An acidic protein surface poses a hard problem for a binder. Carboxylates are comfortable in water, and covering them costs solvation energy that must be repaid with well-placed charges, hydrogen bonds or nonpolar contact. The target here was a BrnT family toxin from Bacillaceae, at a site where aspartates and glutamates lay among aromatic and basic residues. The binder was an antibody Fv. None of these antibodies was made or assayed, and every structure and effect on binding was computed.

Target sequence: MFDWDRGNIEHIFQHDISPQEAEEAFYDPDRSIHHAHSGNRKIIGMTEDGRLLAIIYTKREKKIRPITGWDATETERKSYNRKRRQ

Starting antibody: VH: EVQLVESGGGLVKPGGSLRLSCAASGFTFSNNRMNWVRQAPGKGLEWVGRIRRKVFGYPTDYAAPVKGRFTISRDDSKNTLYLQMNSLKSEDTAVYYCTTLLKYKGTVLITSYWGQGTLVTVSS VL: QSVLTQPPSVSGAPGQRVTISCTGSSSNIGAGNYVYWYQQLPGTAPKLIIYGNNQRPSGVPDRFSASKSGPSASLAITGLQAEDEADYYCQSHDDSDTNTYVFGTGTKVTVL

Folding the sequences together gives this model.
Amino acid sequence: MFDWDRGNIEHIFQHDISPQEAEEAFYDPDRSIHHAHSGNRKIIGMTEDGRLLAIIYTKREKKIRPITGWDATETERKSYNRKRRQ
Amino acid sequence: EVQLVESGGGLVKPGGSLRLSCAASGFTFSNNRMNWVRQAPGKGLEWVGRIRRKVFGYPTDYAAPVKGRFTISRDDSKNTLYLQMNSLKSEDTAVYYCTTLLKYKGTVLITSYWGQGTLVTVSS
Amino acid sequence: QSVLTQPPSVSGAPGQRVTISCTGSSSNIGAGNYVYWYQQLPGTAPKLIIYGNNQRPSGVPDRFSASKSGPSASLAITGLQAEDEADYYCQSHDDSDTNTYVFGTGTKVTVL
């Protein structure tokens, strides 16, 4: 399901997000999916401990490859809170 | 209405075993991580362990003082969380709570739900 | 093993502001992990009052606020009321070998 290697594991940790937290955001049933630059995608999803994350990802060999992320901005939080589907 | 109800506490001698249960209702139990937290009489909160949901393969994590002695499991078909406690020690005497954080559907709102607790006393 | 250190007690008169510190380490709060705060009224189970460093659950009044800086966090209660007399615990994740939660040592708030 997820394509983790040392490179993106270290990169996501530099943004204070664990691989576990990133995966939880993808399994949030209220997550939203958006287009990002360079053909990448962005989810806005909440971890099981209530942390709302934006995660940039791509697909590689039929797996989800998380690239980077951040705590959701106020705009992203507002959008999520309205339960909008894109 | 969300409810968590612990049971199975009681008096047990050191070295003994107990199995605690936590009956859940009012939410989709199978979609949520569950925790055990204990509180010795007159003392603070201490995390015991957690079990994650099926999609992750039911992984468990434990606090150091209980690792190897306690086992958390769940039965999603019965909406029940379990704590098997073996090799009990006097320092395991506490009220044991099951607890979770729930997100209100379609929002950023989170709150906690806790059971009433069940008392475990480990004494000669 | 990591612990979050809190003062054992703080007190204030009604209407005053009190703060509760929560000091962690590089393996928990200092690693950037989120801080949660729980209130425990006498004889009851704990109740979440702050999650995600500074977010309030529904029904928690805005006189409760929290912040985080480096390895430390702080809960503030303004407009202190008699019903705020309780024990308060911070909580965070710890990034050591086991993905664990750690609670603070607890602070009793007394309303004078």
């Amino acid at each position: 399901m997820f394509d983790w290697d040392r490179g993106n594991i270290e990169h996501i940790f530099q943004h204070d997000i664990s691989p576990q937290e990133a995966e939880e955001a993808f399994y949030d049933p209220d997550r939203s999916i958006h287009h990002a630059h360079s053909g990448n995608r962005k989810i806005i999803g909440m971890t099981e401990d209530g942390r709302l994350l934006a995660i940039i990802y791509t697909k590689r060999e039929k797996k989800i490859r998380p690239i980077t992320g951040w705590d959701a901005t106020e705009t992203e939080r507002k959008s999520y809170n309205r339960k909008r589907r894109q | 209405e969300v409810q968590l109800v612990e049971s199975g506490g009681g008096l047990v001698k050191p070295g003994g075993s107990l199995r605690l249960s936590c009956a859940a209702s009012g939410f989709t139990f199978s979609n949520n991580r569950m925790n055990w937290v204990r509180q010795a009489p007159g003392k603070g909160l201490e995390w015991v362990g957690r079990i994650r949901r099926k999609v992750f393969g039911y992984p468990t994590d434990y606090a150091a003082p209980v690792k190897g002695r306690f086992t958390i499991s769940r039965d999603d078909s019965k909406n029940t969380l379990y704590l098997q406690m073996n090799s009990l020690k006097s320092e395991d005497t506490a009220v044991y709570y099951c607890t979770t954080l729930l997100k209100y559907k379609g929002t950023v709102l989170i709150t906690s739900y806790w059971g009433q607790g069940t008392l475990v006393t480990v004494s000669s | 093993q990591s612990v979050l250190t809190q003062p054992p007690s703080v007190s204030g008169a009604p209407g005053q502001r009190v703060t509760i510190s929560c000091t962690g380490s590089s393996s928990n709060i200092g690693a950037g992990n989120y801080v949660y705060w729980y209130q425990q009224l006498p004889g009851t189970a704990p109740k979440l009052i702050i999650y995600g460093n500074n977010q309030r659950p529904s029904g928690v009044p805005d006189r409760f606020s929290a912040s985080k800086s480096g390895p430390s966090a702080s809960l503030a209660i303004t407009g202190l009321q008699a019903e705020d007399e309780a024990d308060y615990y911070c909580q965070s994740h710890d990034d050591s070998d086991t993905n664990t939660y750690v609670f603070g040592t607890g602070t009793k708030v007394t309303v004078l």

Residues are numbered sequentially along each chain, not by an antibody convention. In the starting model, the heavy-chain loops reached the target's helix carrying Q20, E23, E24 and Y27, the loop carrying E48 and D49, and the helix carrying Y80 and N81. The light chain shared the contact with D49 and extended to the target's strand residues R51 and D71. Each design was built on the running best, initially this antibody, and compared with it.

The first design, heavy-chain T107G, was predicted to bind more weakly. The threonine in CDR-H3 had only grazed the target's Y80 and N81, and the glycine variant could not be placed reliably. So faint a contact hardly explained the loss, though glycine may have made the loop too flexible.

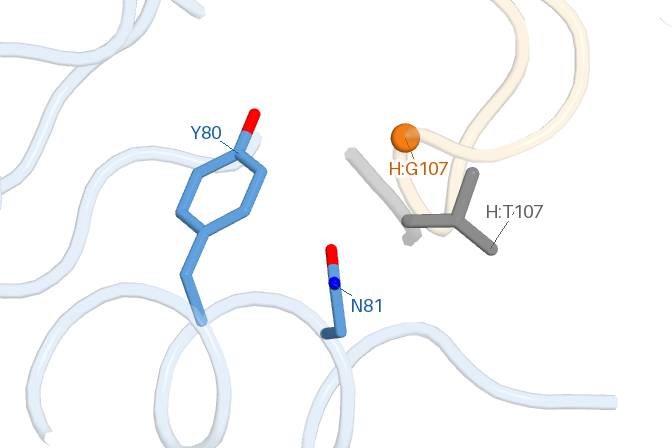
Heavy-chain T107G beside target Y80 and N81, with the old side chain gray, the new one orange and target residues blue, as in all the close-ups. Dashes in these pictures mark polar contacts in a single prediction; the text follows the consensus of the predictions, so the two can differ.

Heavy-chain L101K was predicted to bind more tightly and became the running best. The leucine in CDR-H3 had rested against the target's D49 without offering anything to its charge. Lysine kept that contact and added a salt bridge, which probably outweighed the loss of one between heavy-chain R52 and the target's E24. A long carbon chain ending in an amine could both cover the aspartate and compensate it.

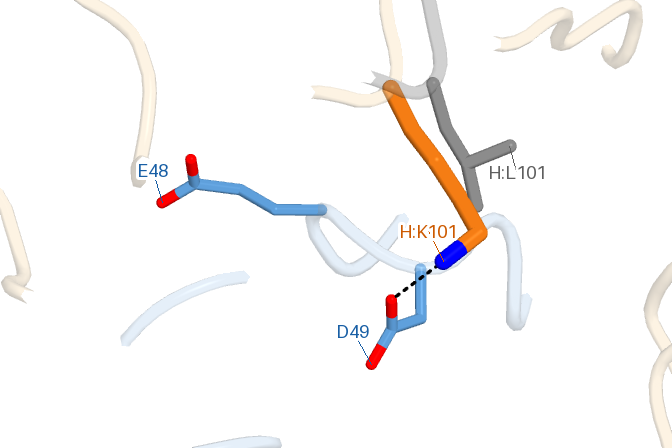
Heavy-chain L101K with target E48 and D49.

With heavy-chain R52H, the antibody was much less likely to bind, by the model. In the running best, this CDR-H2 arginine lay against the target's Q20 and now paired with E23. No dependable complex emerged with histidine, which is shorter and mostly neutral, and presumably could not supply the same salt bridge.

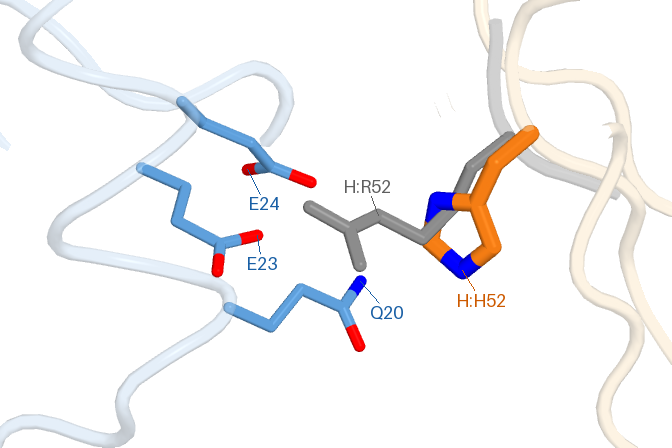
Heavy-chain R52H, laid onto the earlier design's pose, with target Q20, E23 and E24.

Heavy-chain F56L/G106F together with light-chain N99G was predicted to bind far more weakly. Heavy-chain F56 in CDR-H2 had covered the target's E23, E24 and Y27, and the backbone of heavy-chain G106 in CDR-H3 had hydrogen-bonded to its D30. Light-chain N99 in CDR-L3 only brushed the target's S18 and Q20. Removing a broad ring or crowding the loop could each have hurt, but the model settled on no arrangement and the changes could not be separated.

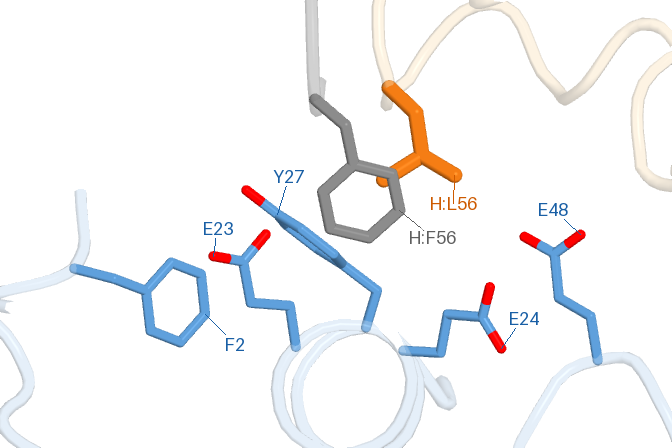
Heavy-chain F56L with target E23, E24 and Y27.

Light-chain Y34W made binding less likely in the model. The CDR-L1 tyrosine had lain against the target's R51 and D71 while hydrogen-bonding to D71. Tryptophan is bulkier and carries its donor in a different place, so it may have been unable to do both jobs, although its position remained uncertain.

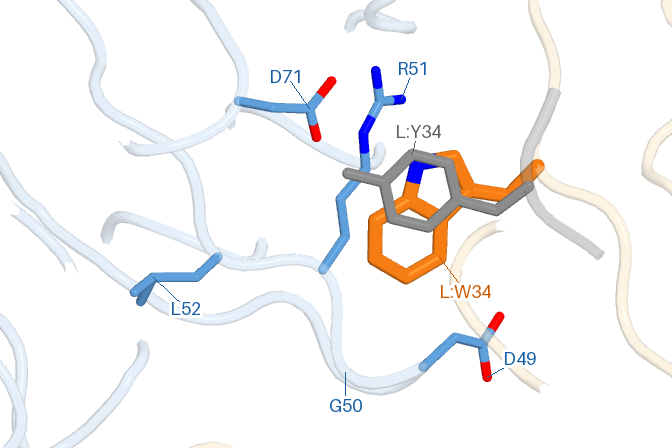
Light-chain Y34W with target R51, D71 and neighbouring residues.

Much weaker binding was predicted for heavy-chain N31D/F56L/K101E, which had no trustworthy pose. It put an acid in CDR-H1, where asparagine had skimmed the target's E48, removed the ring beside its Y27, and reversed the charge that paired with its D49. Repulsion between carboxylates was a plausible cause, but no single change could be blamed.

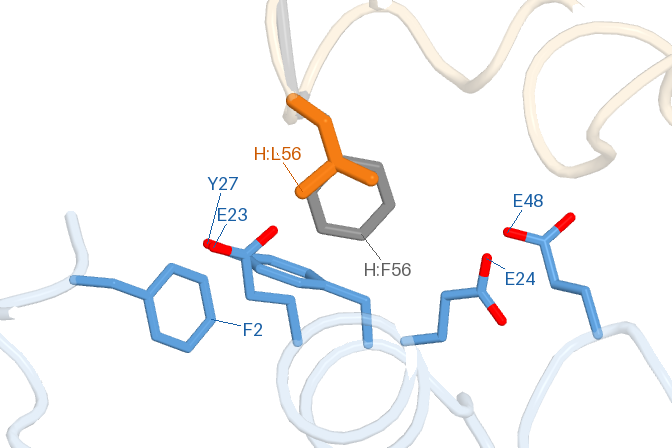
Heavy-chain F56L, laid onto the earlier design's pose, with target E23, E24 and Y27.

The design combining heavy-chain F56L with light-chain Y34F/S58F was also far less likely to bind, by the model, and its placement was unresolved. Besides shrinking the heavy-chain ring, it removed the light-chain hydroxyl that could bond to the target's D71. Light-chain S58 in CDR-L2 had made no consistent contact. F56L had now appeared repeatedly in poor designs, but never alone, so the case against it was circumstantial.

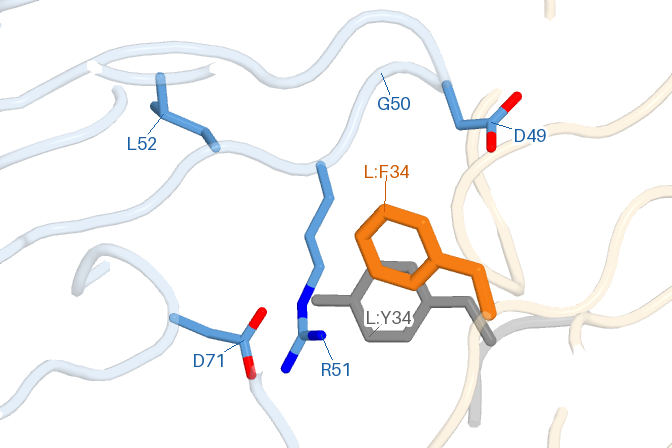
Light-chain Y34F, laid onto the earlier design's pose, with target R51 and D71.

For heavy-chain R52P/Y104L with light-chain Y36D, the prediction was far weaker binding. Proline removed the charge paired with the target's E23, while heavy-chain Y104 in CDR-H3 had merely grazed its Q86. Light-chain Y36 in CDR-L1 had leaned on the target's D49 and hydrogen-bonded to its backbone, so aspartate there would have set acid near acid. Without a credible complex, these remained competing explanations.

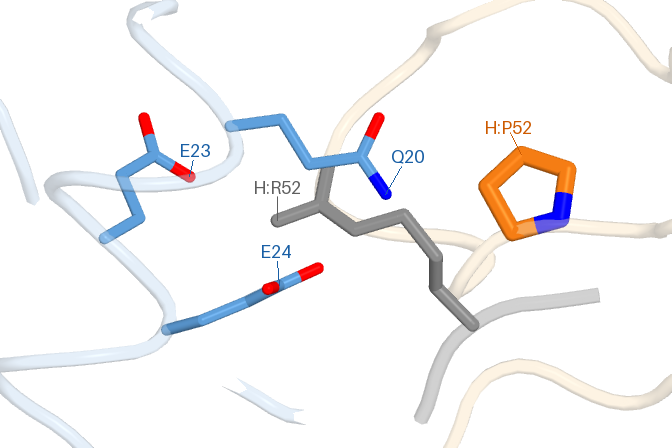
Heavy-chain R52P with target Q20, E23 and E24.

Light-chain Y36I, on its own, was predicted to bind much more weakly and could not be docked with confidence. Isoleucine brought no charge, but it lacked the ring and hydroxyl with which tyrosine had engaged the target's D49. Hydrophobic character alone was apparently insufficient here.

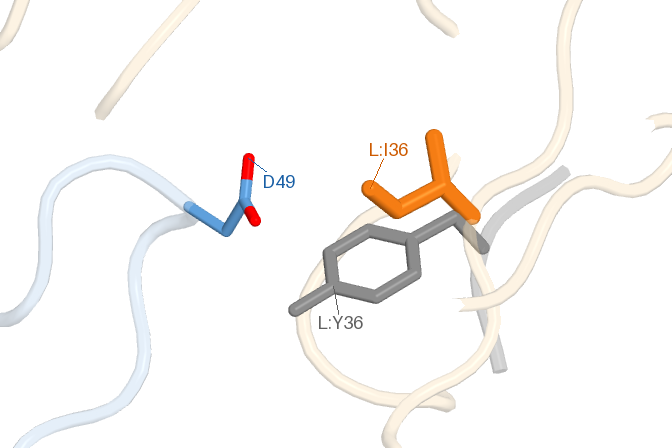
Light-chain Y36I with target D49.

The model found heavy-chain R53L far less likely to bind. This CDR-H2 arginine had linked two parts of the target, through a salt bridge to E48 and a hydrogen bond to the backbone of Y27. Leucine could make neither, which probably accounted for the lack of a well-defined complex.

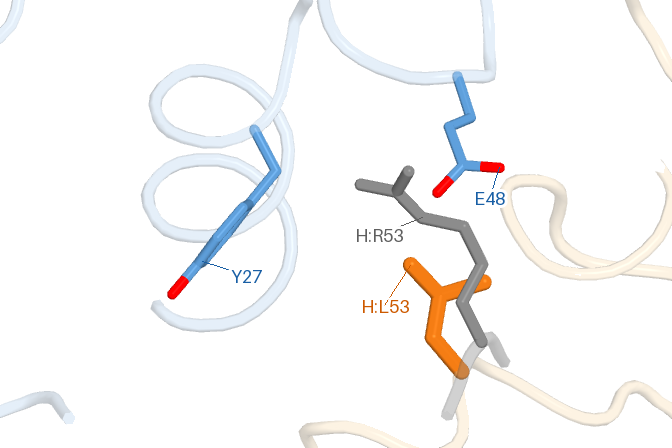
Heavy-chain R53L, laid onto the earlier design's pose, with target Y27 and E48.

Heavy-chain G106N/T107Q plus light-chain Y51H was predicted to bind far more weakly. Heavy-chain G106 had bonded through its backbone to the target's D30, and heavy-chain T107 had been in loose contact with its D30, M46, Y80, N81 and R84. Light-chain Y51, a framework residue, just reached the target's G50. The variant's pose was uncertain, and these mostly faint contacts did not identify a cause.

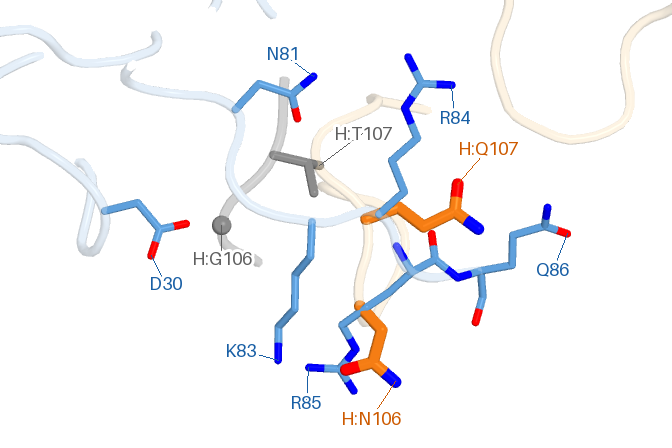
Heavy-chain G106N/T107Q, laid onto the earlier design's pose, with target D30, N81 and R84.

Heavy-chain G106R left the antibody much less likely to bind, by the model, with no reliable placement. Arginine might have seemed a natural partner for the target's D30, but the existing bond came from the backbone, and the target's basic C-terminal stretch lay nearby. A long cation may have been crowded or repelled there.

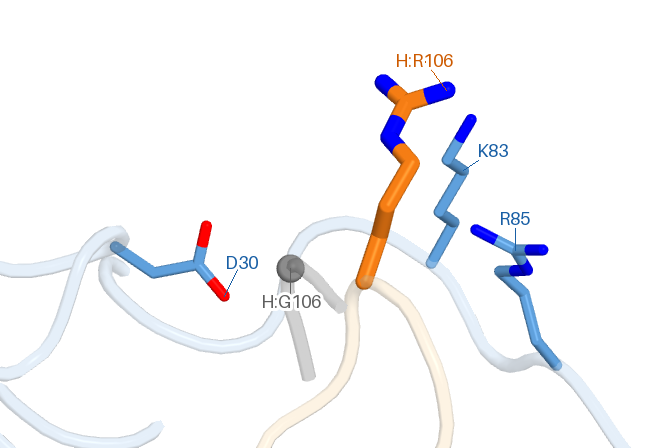
Heavy-chain G106R, laid onto the earlier design's pose, with target D30, K83 and R85.

Far weaker binding was the prediction for heavy-chain R50N/G106W/I110D. It removed a CDR-H2 arginine that brushed the target's Q20, put a large ring at the position bonded to its D30, and placed a carboxylate where CDR-H3 isoleucine had nestled against its M46 and G50. Burying charge on a nonpolar patch is usually costly, though this design gave no firm structure and isolated none of its changes.

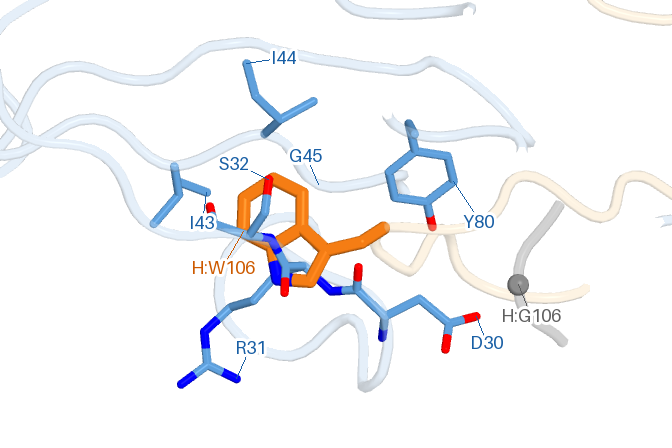
Heavy-chain G106W, laid onto the earlier design's pose, with target D30, I44 and Y80.

Heavy-chain R33K was predicted to bind more tightly and took over as the running best. Like the arginine, this CDR-H1 lysine formed salt bridges with the target's E24 and D49, lay against E48 and bonded to it through the backbone. It also gained close contact with E24. The slimmer cation may simply have fitted better among the acids.

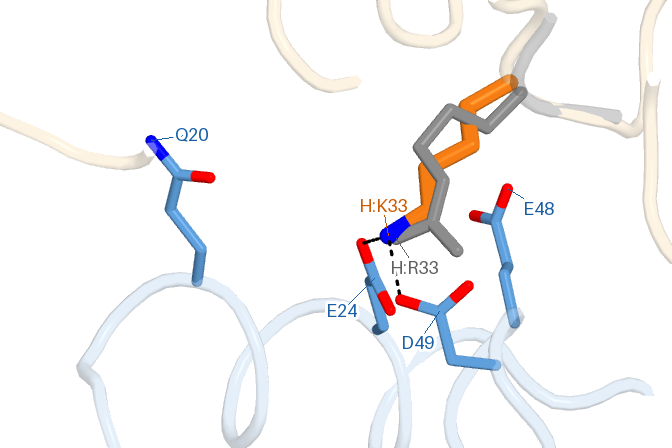
Heavy-chain R33K with target E24, E48 and D49.

Light-chain Y34S was less likely to bind, by the model. Serine only grazed the target's R51 and no longer engaged its D71, while heavy-chain V108 lost contact with the target's R77. Taken with the tryptophan and phenylalanine designs, this suggested that the position needed a hydroxyl held out at the length of a tyrosine ring.

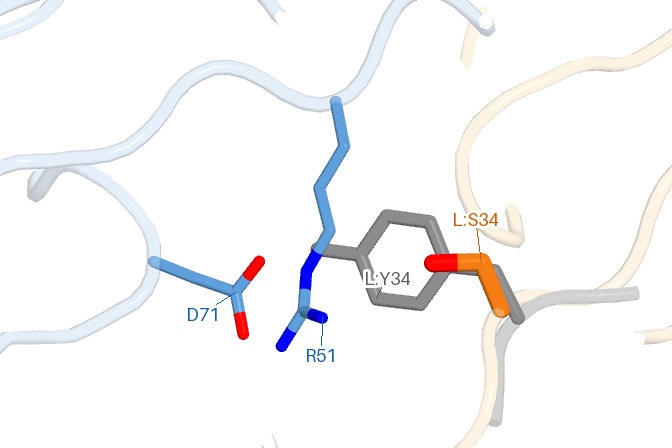
Light-chain Y34S with target R51 and D71.

Heavy-chain G106D with light-chain D94T/S96L was predicted to bind more tightly, and all three changes passed into the running best. In CDR-L3, light-chain S96 had made no lasting contact, whereas leucine settled against the target's F13 and D16. Light-chain position 94 stayed clear of the target with either residue. Heavy-chain G106 had by now only skimmed the target's D30, N81 and R84, and aspartate just brushed R84.

Elsewhere, heavy-chain R53 lost its bond to the target's Y27 backbone, and heavy-chain K103 and V108 drew away from its M46. The new leucine contact was an attractive explanation for the gain, but it was never isolated. Heavy-chain position 106 evidently could accept a side chain, and an acid may have suited its basic surroundings better than arginine had.

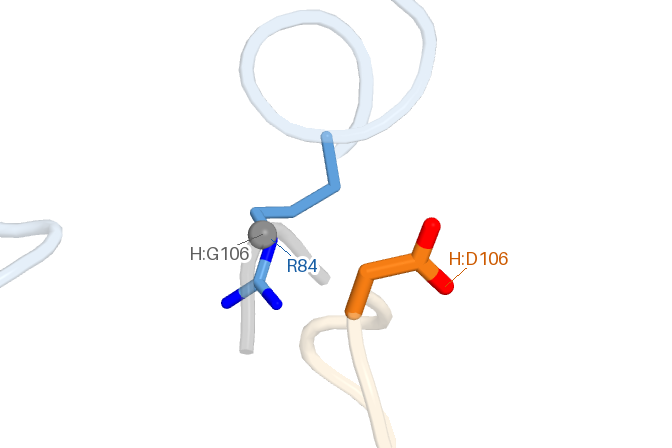
Heavy-chain G106D with target R84, the old binder laid onto the new pose.

Heavy-chain K33S/K103R/V108T was predicted to bind much more weakly. Serine hydrogen-bonded to the target's E48 but gave up the salt bridges to E24 and D49. In CDR-H3, arginine kept lysine's links to the target's D28 and Y80 and touched M46, but lost the bridge to D30. Threonine kept valine's contacts with the target's Y80 and N81, adding contact with R84 and a hydrogen bond to N81. Heavy-chain I110 shifted from the target's M46 toward D49. The new contacts apparently could not repay the lost charge pairs, though the share of each change was unknown.

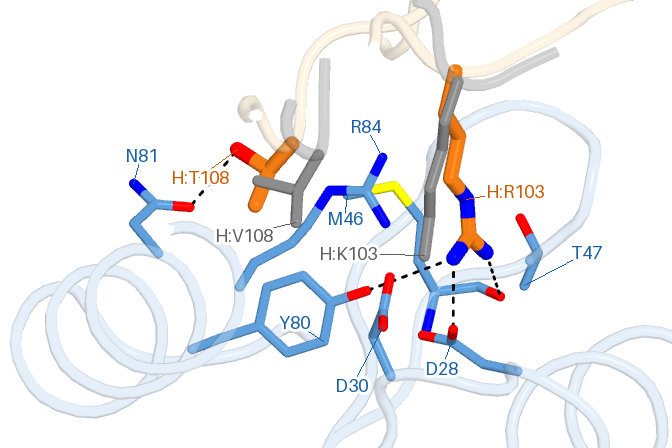
Heavy-chain K103R/V108T with target D28, D30, Y80 and N81.

The best design overall carried heavy-chain R33K/L101K/G106D and light-chain D94T/S96L. It was predicted to bind far more tightly than the starting antibody, with an interface modelled at moderate confidence.

Final antibody: VH: EVQLVESGGGLVKPGGSLRLSCAASGFTFSNNKMNWVRQAPGKGLEWVGRIRRKVFGYPTDYAAPVKGRFTISRDDSKNTLYLQMNSLKSEDTAVYYCTTKLKYKDTVLITSYWGQGTLVTVSS VL: QSVLTQPPSVSGAPGQRVTISCTGSSSNIGAGNYVYWYQQLPGTAPKLIIYGNNQRPSGVPDRFSASKSGPSASLAITGLQAEDEADYYCQSHTDLDTNTYVFGTGTKVTVL

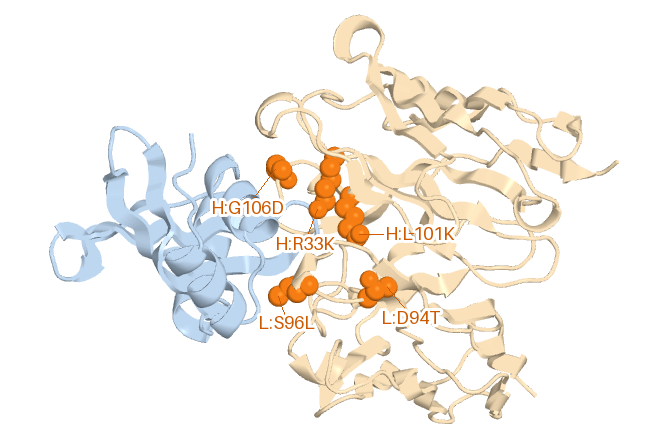
The whole final complex, with the target pale blue, the antibody pale orange and side chains that differ from the start as orange spheres.

The predictions favored, above all, cations matched to particular target acids: heavy-chain K33 to E24 and D49, K101 to D49, R52 to E23, R53 to E48, and K103 to D28 and D30. They also favored tyrosines that combined surface contact with hydrogen bonding, namely light-chain Y34 at the target's R51 and D71 and light-chain Y36 at its D49, which light-chain Y101 also bonded.

Nonpolar support, less directly tested, came from heavy-chain V55 and F56 at the target's Y27, heavy-chain V108 at its Y80 and N81, heavy-chain I110 at its M46 and G50, and light-chain L96 at its F13. The predictions argued against removing the paired cations, replacing light-chain Y34 or Y36, putting glycine at heavy-chain 107 and, more tentatively, bringing acids near the target's E48 and D49. Nor did they favor positive charge everywhere: arginine at heavy-chain 106 fared poorly, while lysine did well where a target carboxylate lay within reach.